Antibody substitutions against an archaeal molybdopterin synthase sulfur carrier subunit

Target sequence: MPLNSVLMQVKVLAFGPLAEEMGGREHIVEVPPSTSIRFLLEELGVDGWISQGLVISVNGEKVDGDEPLSEGDEVALLPPVSGG

Starting antibody Fv: VH: EVQLVESGGGLVQPGGSLRLSCAASGFTFSASNMNWVRQAPGKGLEWVGEIKSKGNGGTTHYAESVKGRFTISRDDSKNSLYLQMNSLKTEDTAVYYCARLLKPGSTTTDEEDSVSPWGQGTTVTVSS VL: DIVMTQTPLSLSVTPGQPASISCKSSQSLLGFIRITNLNWVLQKPGQSPQRLIYEVSNRDSGVPDRFSGSGSGTDFTLKISRVEAEDVGVYYCMQTLELPTFGQGTKLEIK

Computed backbone of the complex, before any changes:
């Protein structure tokens, strides 16, 4: 909703093939408050990874649900191990 | 050196079929979403379609003008992108480019390259 | 589809003089996460396209600093502070917010 006139910054850390796909390992992204992790991934165009086993960590803690993001959050995107 | 090289263009009659190939080198093809873009003689650029990396679901998307007639595929073991064109029309006459149309995140702090190469193109002529 | 409209479609410039190309989109190119999905692509005579500027104002590697991009929302501008002979070609704006679409192109020529 357009109740939000102030944006917050989050850092997205992309690992492995995601770094190649996103054109870099670290991204500073401005999002409205309460932006969900899933929506962030959809806007970055990498949500297809979720069904492929992507692990998402926020501030070092693995998350399973659509939690809202907060100012200064560090979102790590850890693709599944490509062992052989 | 980052490189994309298209091949397979030629002269074909309306209703015919043609398969284009794009060989990639110098970047991680398997982690890249790849695109076909075409340019009719004397005209501007027109996006044709996209295939996502396998890790990103491997899905394809097409411009309405080619949907149902064109099929994009990839072979990551050969670093190759393909465009199968069926039921060709004279309006499909163009130079066809493969390209990586990178959509990076907002502000990156990483200096490692997000390269966005285009190939040199291959010419398809659909004419009687 | 998002329609990209460029003006002018043709531009003839004396070497050393500035040039300015406008690109307008049918809807805001600012994504929900404040990424402005506007790029500039140059196709020099007889060559394939090459990306020149991404995310409104970021020059690709090797692009001279006389090229600058600006704008927001639906209105964007590419400027060349001093046009040189090597700058001839067709300039396209391209959006990547949705399925990519291009402007009609602006042909830059030297007087």
């Amino acid at each position: 909703m357009p109740l939000n006139s102030v944006l917050m910054q989050v850092k997205v850390l992309a690992f492995g093939p995601l770094a190649e796909e996103m054109g870099g390992r670290e991204h500073i992204v401005e999002v409205p408050p309460s932006t969900s992790i899933r929506f962030l991934l959809e806007e970055l165009g990498v949500d297809g990874w979720i069904s492929q086993g992507l692990v998402i960590s926020v501030n070092g803690e693995k998350v399973d649900g659509d939690e809202p993001l907060s100012e200064g959050d560090e979102v790590a995107l850890l693709p599944p191990v490509s062992g052989g | 050196e980052v490189q994309l090289v298209e091949s397979g263009g030629g002269l074909v009659q309306p209703g015919g079929s043609l398969r284009l190939s794009c060989a990639a080198s110098g970047f991680t093809f398997s982690a890249s979403n790849m695109n076909w873009v075409r340019q009719a003689p004397g005209k501007g650029l027109e996006w044709v379609g996209e295939i996502k990396s396998k890790g990103n679901g491997g899905t394809t998307h097409y411009a309405e003008s080619v949907k149902g007639r064109f099929t994009i595929s990839r072979d990551d073991s050969k670093n190759s992108l393909y465009l199968q064109m069926n039921s060709l029309k004279t309006e499909d006459t163009a130079v066809y480019y493969c390209a990586r149309l990178l959509k990076p995140g907002s502000t990156t702090t990483d200096e490692e390259d997000s390269v966005s190469p285009w190939g040199q193109g291959t010419t398809v002529t659909v004419s009687s | 589809d998002i329609v990209m409209t460029q003006t002018p479609l043709s531009l003839s410039v004396t070497p050393g003089q500035p040039a300015s190309i406008s690109c307008k989109s049918s809807q805001s190119l600012l994504g929900f996460i404040r990424i402005t999905n506007l790029n500039w692509v140059l196709q020099k005579p007889g060559q394939s396209p090459q990306r020149l500027i991404y995310e409104v104002s970021n020059r690709d590697s090797g692009v001279p600093d006389r090229f600058s991009g600006s704008g927001s929302g639906t209105d964007f501008t590419l400027k060349i502070s001093r046009v040189e002979a090597e700058d001839v070609g067709v300039y396209y704006c391209m959006q990547t917010l949705e399925l990519p679409t291009f402007g009609q192109g602006t042909k830059l020529e030297i007087k």

The site on the sulfur carrier subunit comprised an acidic helix (E20, E21), a loop and strand (G23 to V31), and a second helical region (F39 to W49). The heavy chain covered the acidic helix, R25 to I28 and the surface around W49, while light CDR1 lay between the strand and E43.

Antibody residues are marked heavy or light and numbered sequentially along each chain; unmarked residues are the target's. All structures were predicted, and every binding outcome was calculated from them rather than measured. Each variant was built on and compared with the reference, the best design up to that point.

1. The first variant changed N to R at heavy 56 and G to W at heavy 57. The asparagine had hydrogen-bonded to E21 and the backbone of G45, G48 and W49; the glycine had grazed G48 and Q52. The calculation disfavored the pair. No reliable pose emerged, so crowding by the larger side chains was only a possibility.

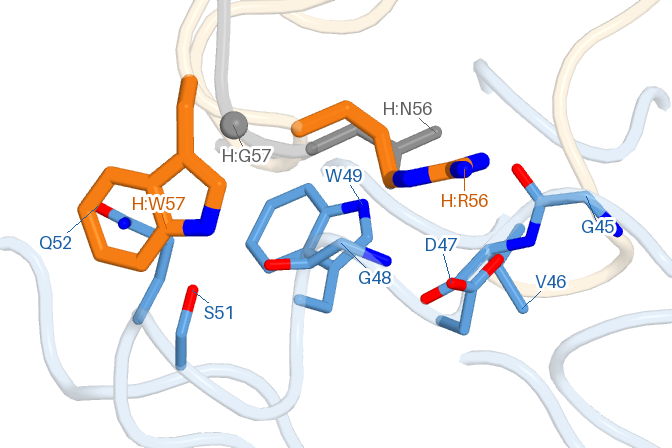
Heavy N56 to R and G57 to W, overlaid on the reference pose near G45, G48 and W49, with old side chains gray, new ones orange and target residues blue. These views use one predicted model apiece and draw its polar contacts as dashes; the description keeps to bonds found in a majority of the models.

2. Heavy 113, which had no stable target contact, went from D to L. This variant was predicted to bind far better and became the reference. The leucine packed against A19, E20, G23, G24 and R25, and neighboring hydrogen bonds to the strand rearranged. It probably helped both by covering this surface and by removing a negative charge near E20.

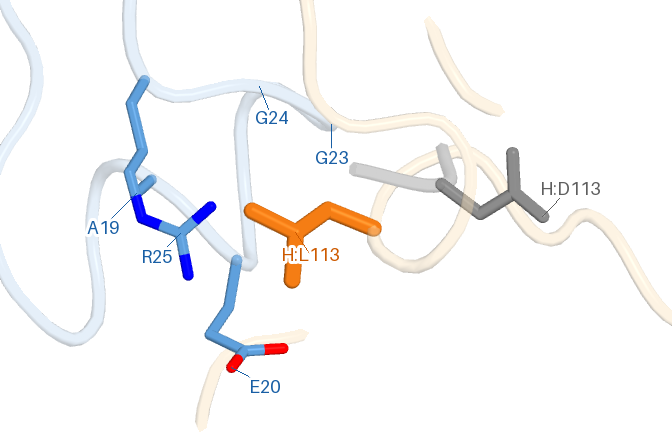
Heavy D113 to L, with A19, E20 and G23 to R25.

3. Next came D to N at heavy 110 and L to Y at heavy 113. The aspartate had formed a salt bridge with R25, beside the leucine's patch. The modelled interaction got weaker. Tyrosine kept the packing and hydrogen-bonded to R25, but asparagine only brushed the loop, suggesting that the lost charge pair mattered.

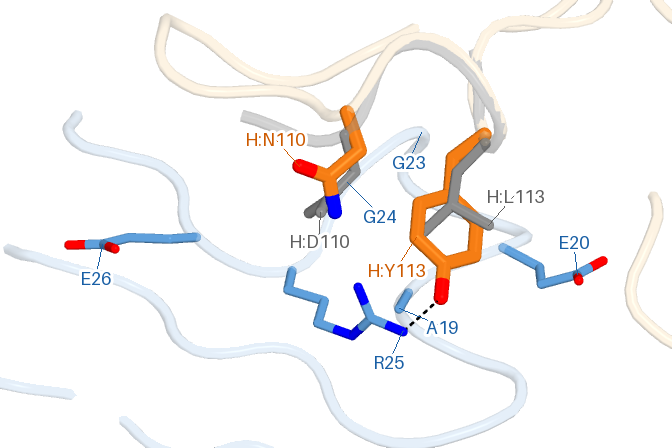
Heavy D110 to N and L113 to Y, with A19, E20 and G23 to E26.

4. T to N at heavy 28 accompanied T to F at heavy 107. The first threonine had rested on E20, and the second had skimmed E26 to I28. Predicted binding was worse. Asparagine still met E20 and phenylalanine packed against H27, so the contacts offered no clear explanation.

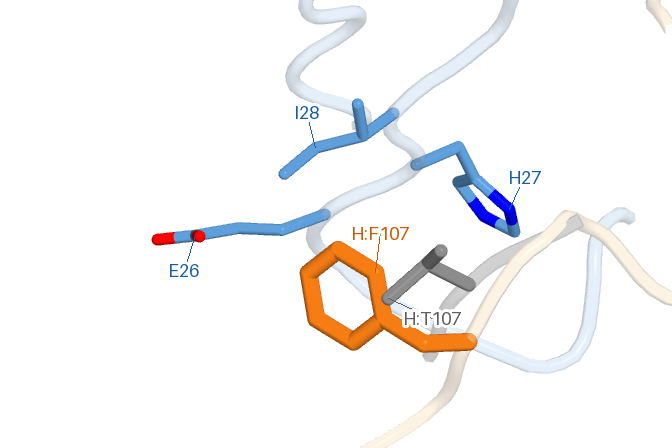
Heavy T107 to F, with E26, H27 and I28.

5. This variant combined N to K at heavy 33 with I to E at light 33. The asparagine had hydrogen-bonded to E21; the isoleucine had lain against V31, E43 and L44. It was strongly disfavored by the calculation and could not be placed with confidence. A carboxylate beside nonpolar residues and E43 may have been costly, as may lysine's length.

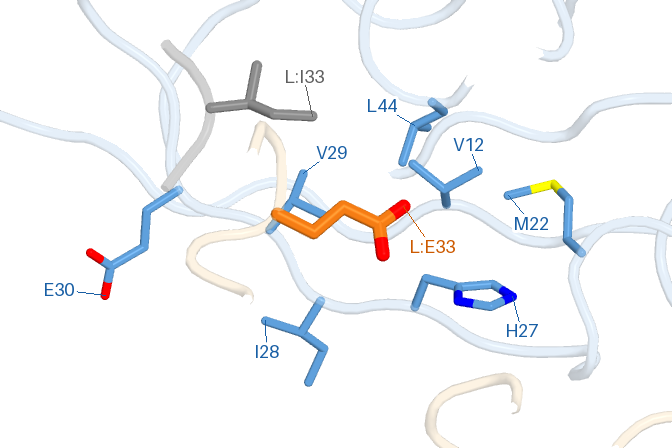
Light I33 to E, overlaid on the reference pose near V29, E30 and L44.

6. At light 34, which touched L7 and E30, R was changed to Q. The calculation favored the substitution, and it was carried forward. Glutamine kept both contacts, and light I33 gained packing against V29. A smaller, neutral side chain apparently sufficed here and may have let its neighbor settle.

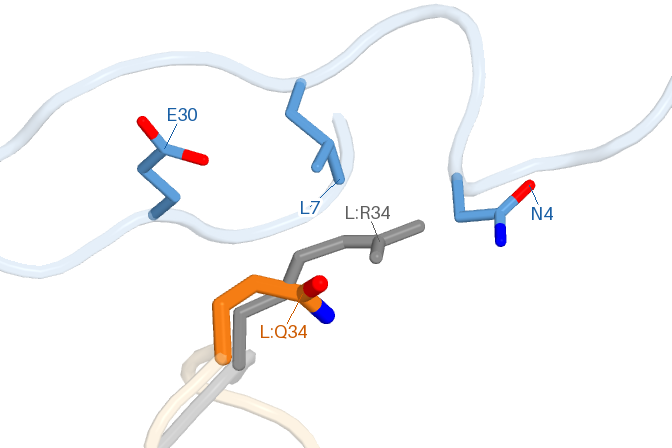
Light R34 to Q, with N4, L7 and E30.

7. S to N at heavy 106 was paired with L to V at heavy 113. The serine had hydrogen-bonded to the I28 backbone, and the leucine had spanned A19, E20 and G23 to R25. The variant was predicted to bind worse. Asparagine preserved the bond, but valine scarcely reached G23, and heavy E111 replaced heavy D110 in some contacts with R25. Valine was probably too short.

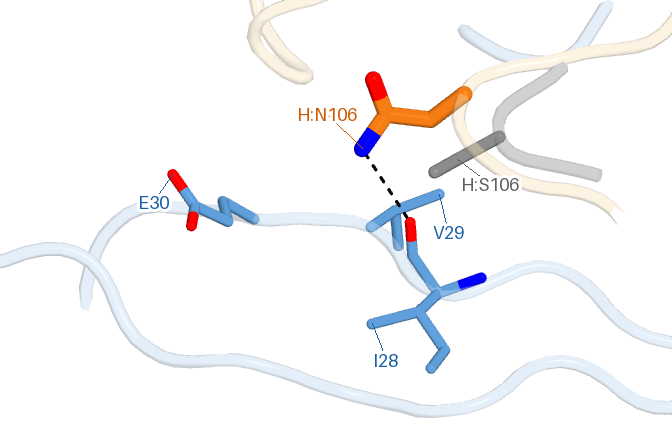
Heavy S106 to N, with I28, V29 and E30.

8. N to K at heavy 33 returned, now with I to Y at light 33. The old residues had contacted E21 and the nonpolar trio V29, V31 and L44, respectively. The modelled interaction became much weaker. Lysine found no lasting partner despite the nearby acid, while tyrosine traded V31 for E43. Poor fit was plausible at either position; the lysine was never tested alone.

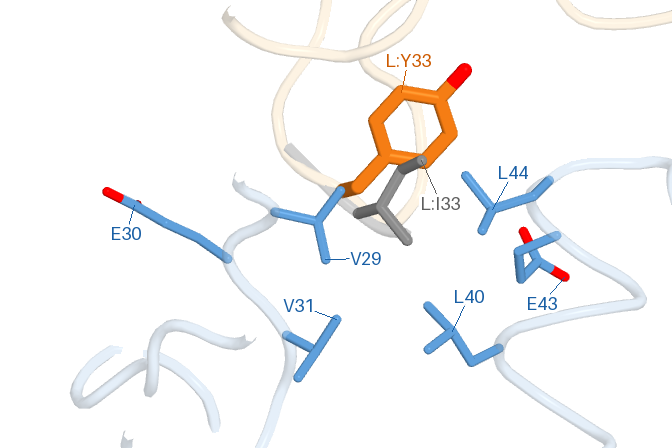
Light I33 to Y, with V29, V31, L40, E43 and L44.

9. Two CDR2 substitutions followed, K to L at heavy 52 and G to I at heavy 55. The lysine had only brushed G45, and the glycine G48, W49 and Q52. Predicted binding was far worse, with no dependable pose to inspect. A branched residue in place of glycine might have distorted the turn carrying heavy N56.

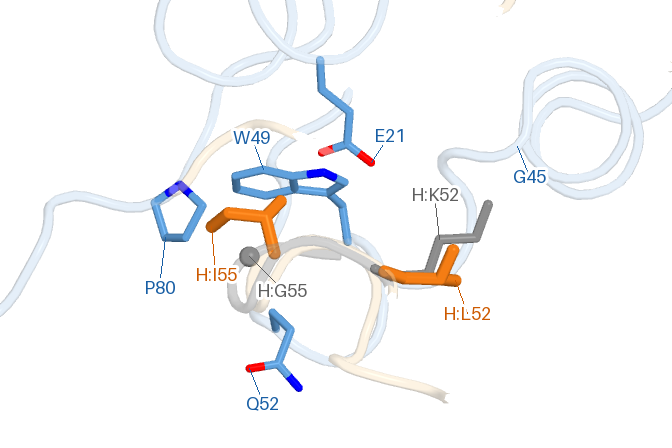
Heavy K52 to L and G55 to I, overlaid on the reference pose near E21, G45, W49 and Q52.

10. A to S at heavy 31 came with N to Y at light 37. The alanine had touched P17, E20 and the E21 backbone, whereas the asparagine had no consistent contact. The modelled interaction got stronger, and both substitutions entered the reference. Serine kept alanine's contacts. Tyrosine packed against E43 and hydrogen-bonded to it, while light F32 exchanged packing on E43 for a backbone hydrogen bond. Tyrosine's reach was a plausible cause, though neither change was isolated.

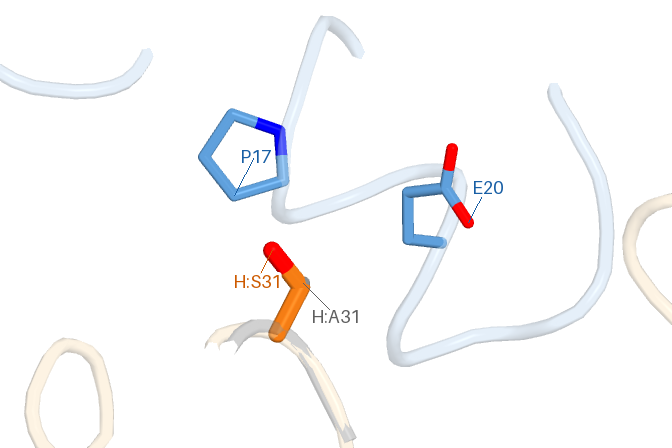
Heavy A31 to S, with P17 and E20.

11. D to A at heavy 110 and L to I at heavy 113 altered two residues that lay against G24 and R25. The calculation disfavored this variant. Alanine lost the salt bridge and backbone hydrogen bond to R25, and isoleucine packed only against G24. Both charge and side-chain shape may have counted.

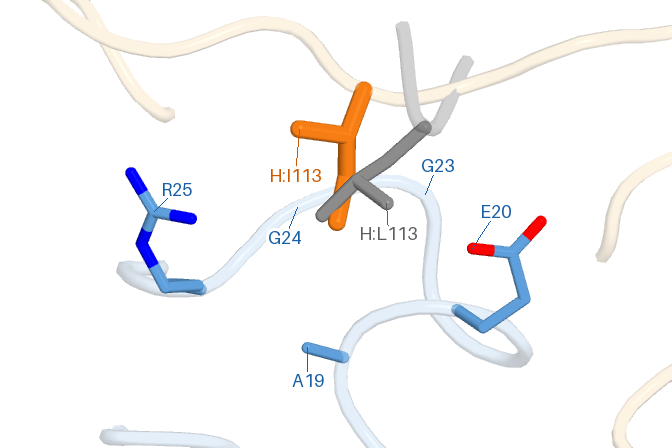
Heavy L113 to I, with A19, E20 and G23 to R25.

12. N to F at heavy 56 was joined by E to D at heavy 112. The asparagine had bonded to E21 and the backbone around G48; the glutamate had paired with R25. The variant was predicted to bind far worse. Phenylalanine lay against G45, V46 and G48, but its ring could not replace the hydrogen bonds, and heavy S31 and heavy N33 lost theirs to E21. The shorter aspartate no longer held R25. These polar losses probably added up.

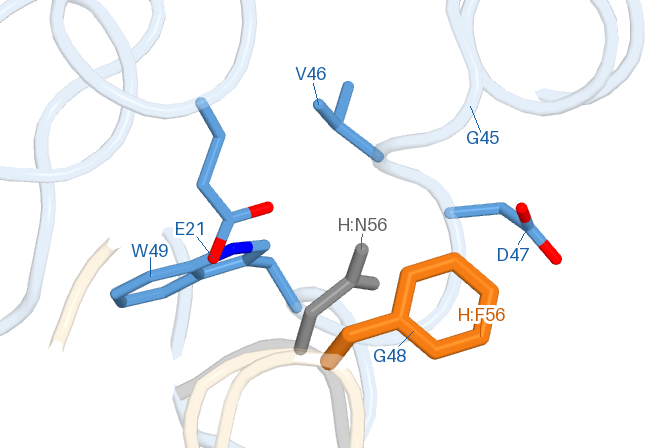
Heavy N56 to F, with E21 and G45 to W49.

13. D to E at heavy 110, a salt-bridge partner of R25, was combined with L to I at heavy 113, which covered the adjoining patch. The modelled interaction weakened. Neither new residue held a stable contact, although heavy S114 now met G23. Conserving charge and hydrophobicity was apparently insufficient without the same geometry.

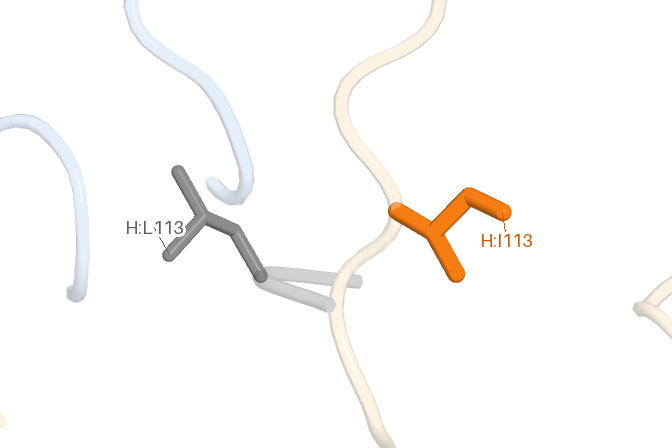
Heavy L113 to I, with the reference antibody overlaid on the new pose and no target residue near enough to draw.

14. Heavy 106, hydrogen-bonded to the I28 backbone, went from S to V. Predicted binding was essentially unchanged, and the reference kept serine. Valine gave up the bond and packed against G23, so either the bond contributed little or the packing offset its loss.

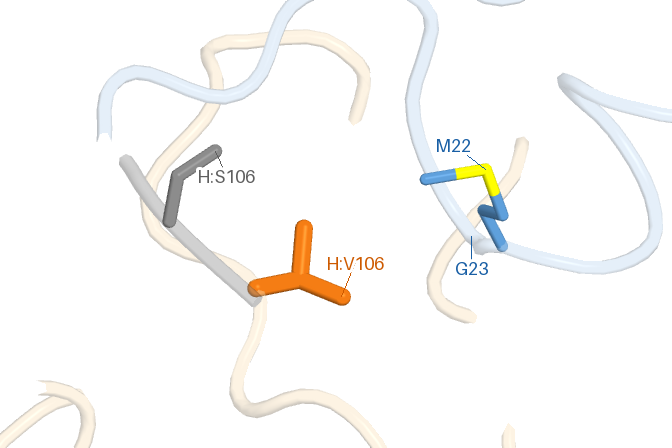
Heavy S106 to V near M22 and G23, with the reference antibody overlaid on the new pose.

15. G to V at heavy 55 replaced a residue in marginal contact with G48, W49 and Q52. The calculation strongly disfavored it. Valine packed against W49, but heavy N56 lost its hydrogen bond to that residue's backbone. Consistent with variant 9, the turn seemed to need glycine's small size or backbone freedom.

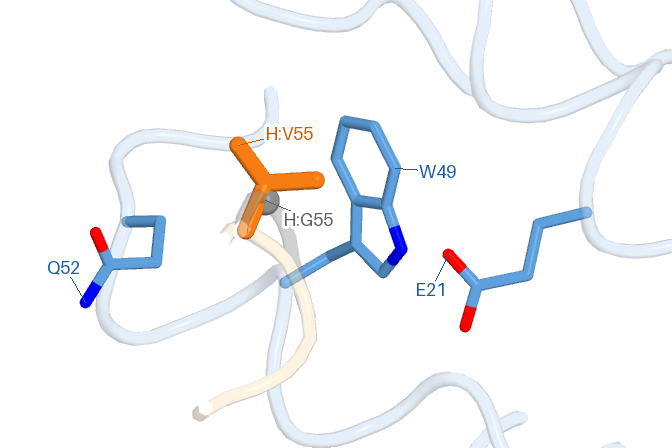
Heavy G55 to V, with E21, W49 and Q52.

16. N to G at heavy 33 was paired with S to N at heavy 114. The old asparagine had hydrogen-bonded to E21, and the serine had grazed G23. The variant was predicted to bind better and became the reference. Both new residues made only glancing contact, while heavy T28 gained a hydrogen bond to E20. The contacts explained little, though extra room near E21 would also fit the poor predictions for both variants with lysine at heavy 33.

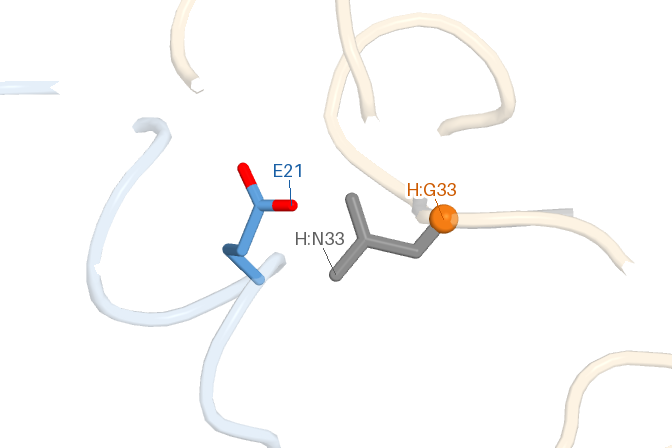
Heavy N33 to G, with E21.

Variant 16 was the best overall and was predicted to bind far better than the start. Its substitutions were S31, G33, L113 and N114 in the heavy chain and Q34 and Y37 in the light chain, and its interface was modelled with confidence.

Final sequence: VH: EVQLVESGGGLVQPGGSLRLSCAASGFTFSSSGMNWVRQAPGKGLEWVGEIKSKGNGGTTHYAESVKGRFTISRDDSKNSLYLQMNSLKTEDTAVYYCARLLKPGSTTTDEELNVSPWGQGTTVTVSS VL: DIVMTQTPLSLSVTPGQPASISCKSSQSLLGFIQITYLNWVLQKPGQSPQRLIYEVSNRDSGVPDRFSGSGSGTDFTLKISRVEAEDVGVYYCMQTLELPTFGQGTKLEIK

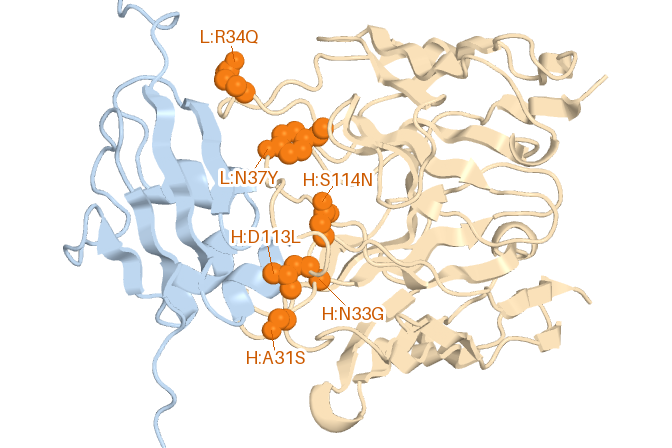
The final complex, with the target pale blue, the antibody pale orange and side chains that differ from the start as orange spheres.

Against the target's G23 to R25 loop, the predictions favored leucine at heavy 113, with heavy D110 and heavy E112 pairing with R25. Near W49 they favored glycine at heavy 55 and asparagine at heavy 56, which hydrogen-bonded to the target backbone. The acidic helix was best met by hydrogen bonds from heavy T28, S31, S53 and R100, with a small residue at heavy 33. On the light chain, the preferred set was nonpolar F32 and I33 between strand and helix, neutral Q34 beside E30, and Y37 reaching E43.

The clearest things to avoid, by calculation, were valine at heavy 55 and aspartate at heavy 113. Paired substitutions also argued, less directly, against bulk at heavy 55 to 57, lysine at heavy 33, an acid or aromatic ring at light 33, beta-branched residues at heavy 113, and changes to the acids facing R25.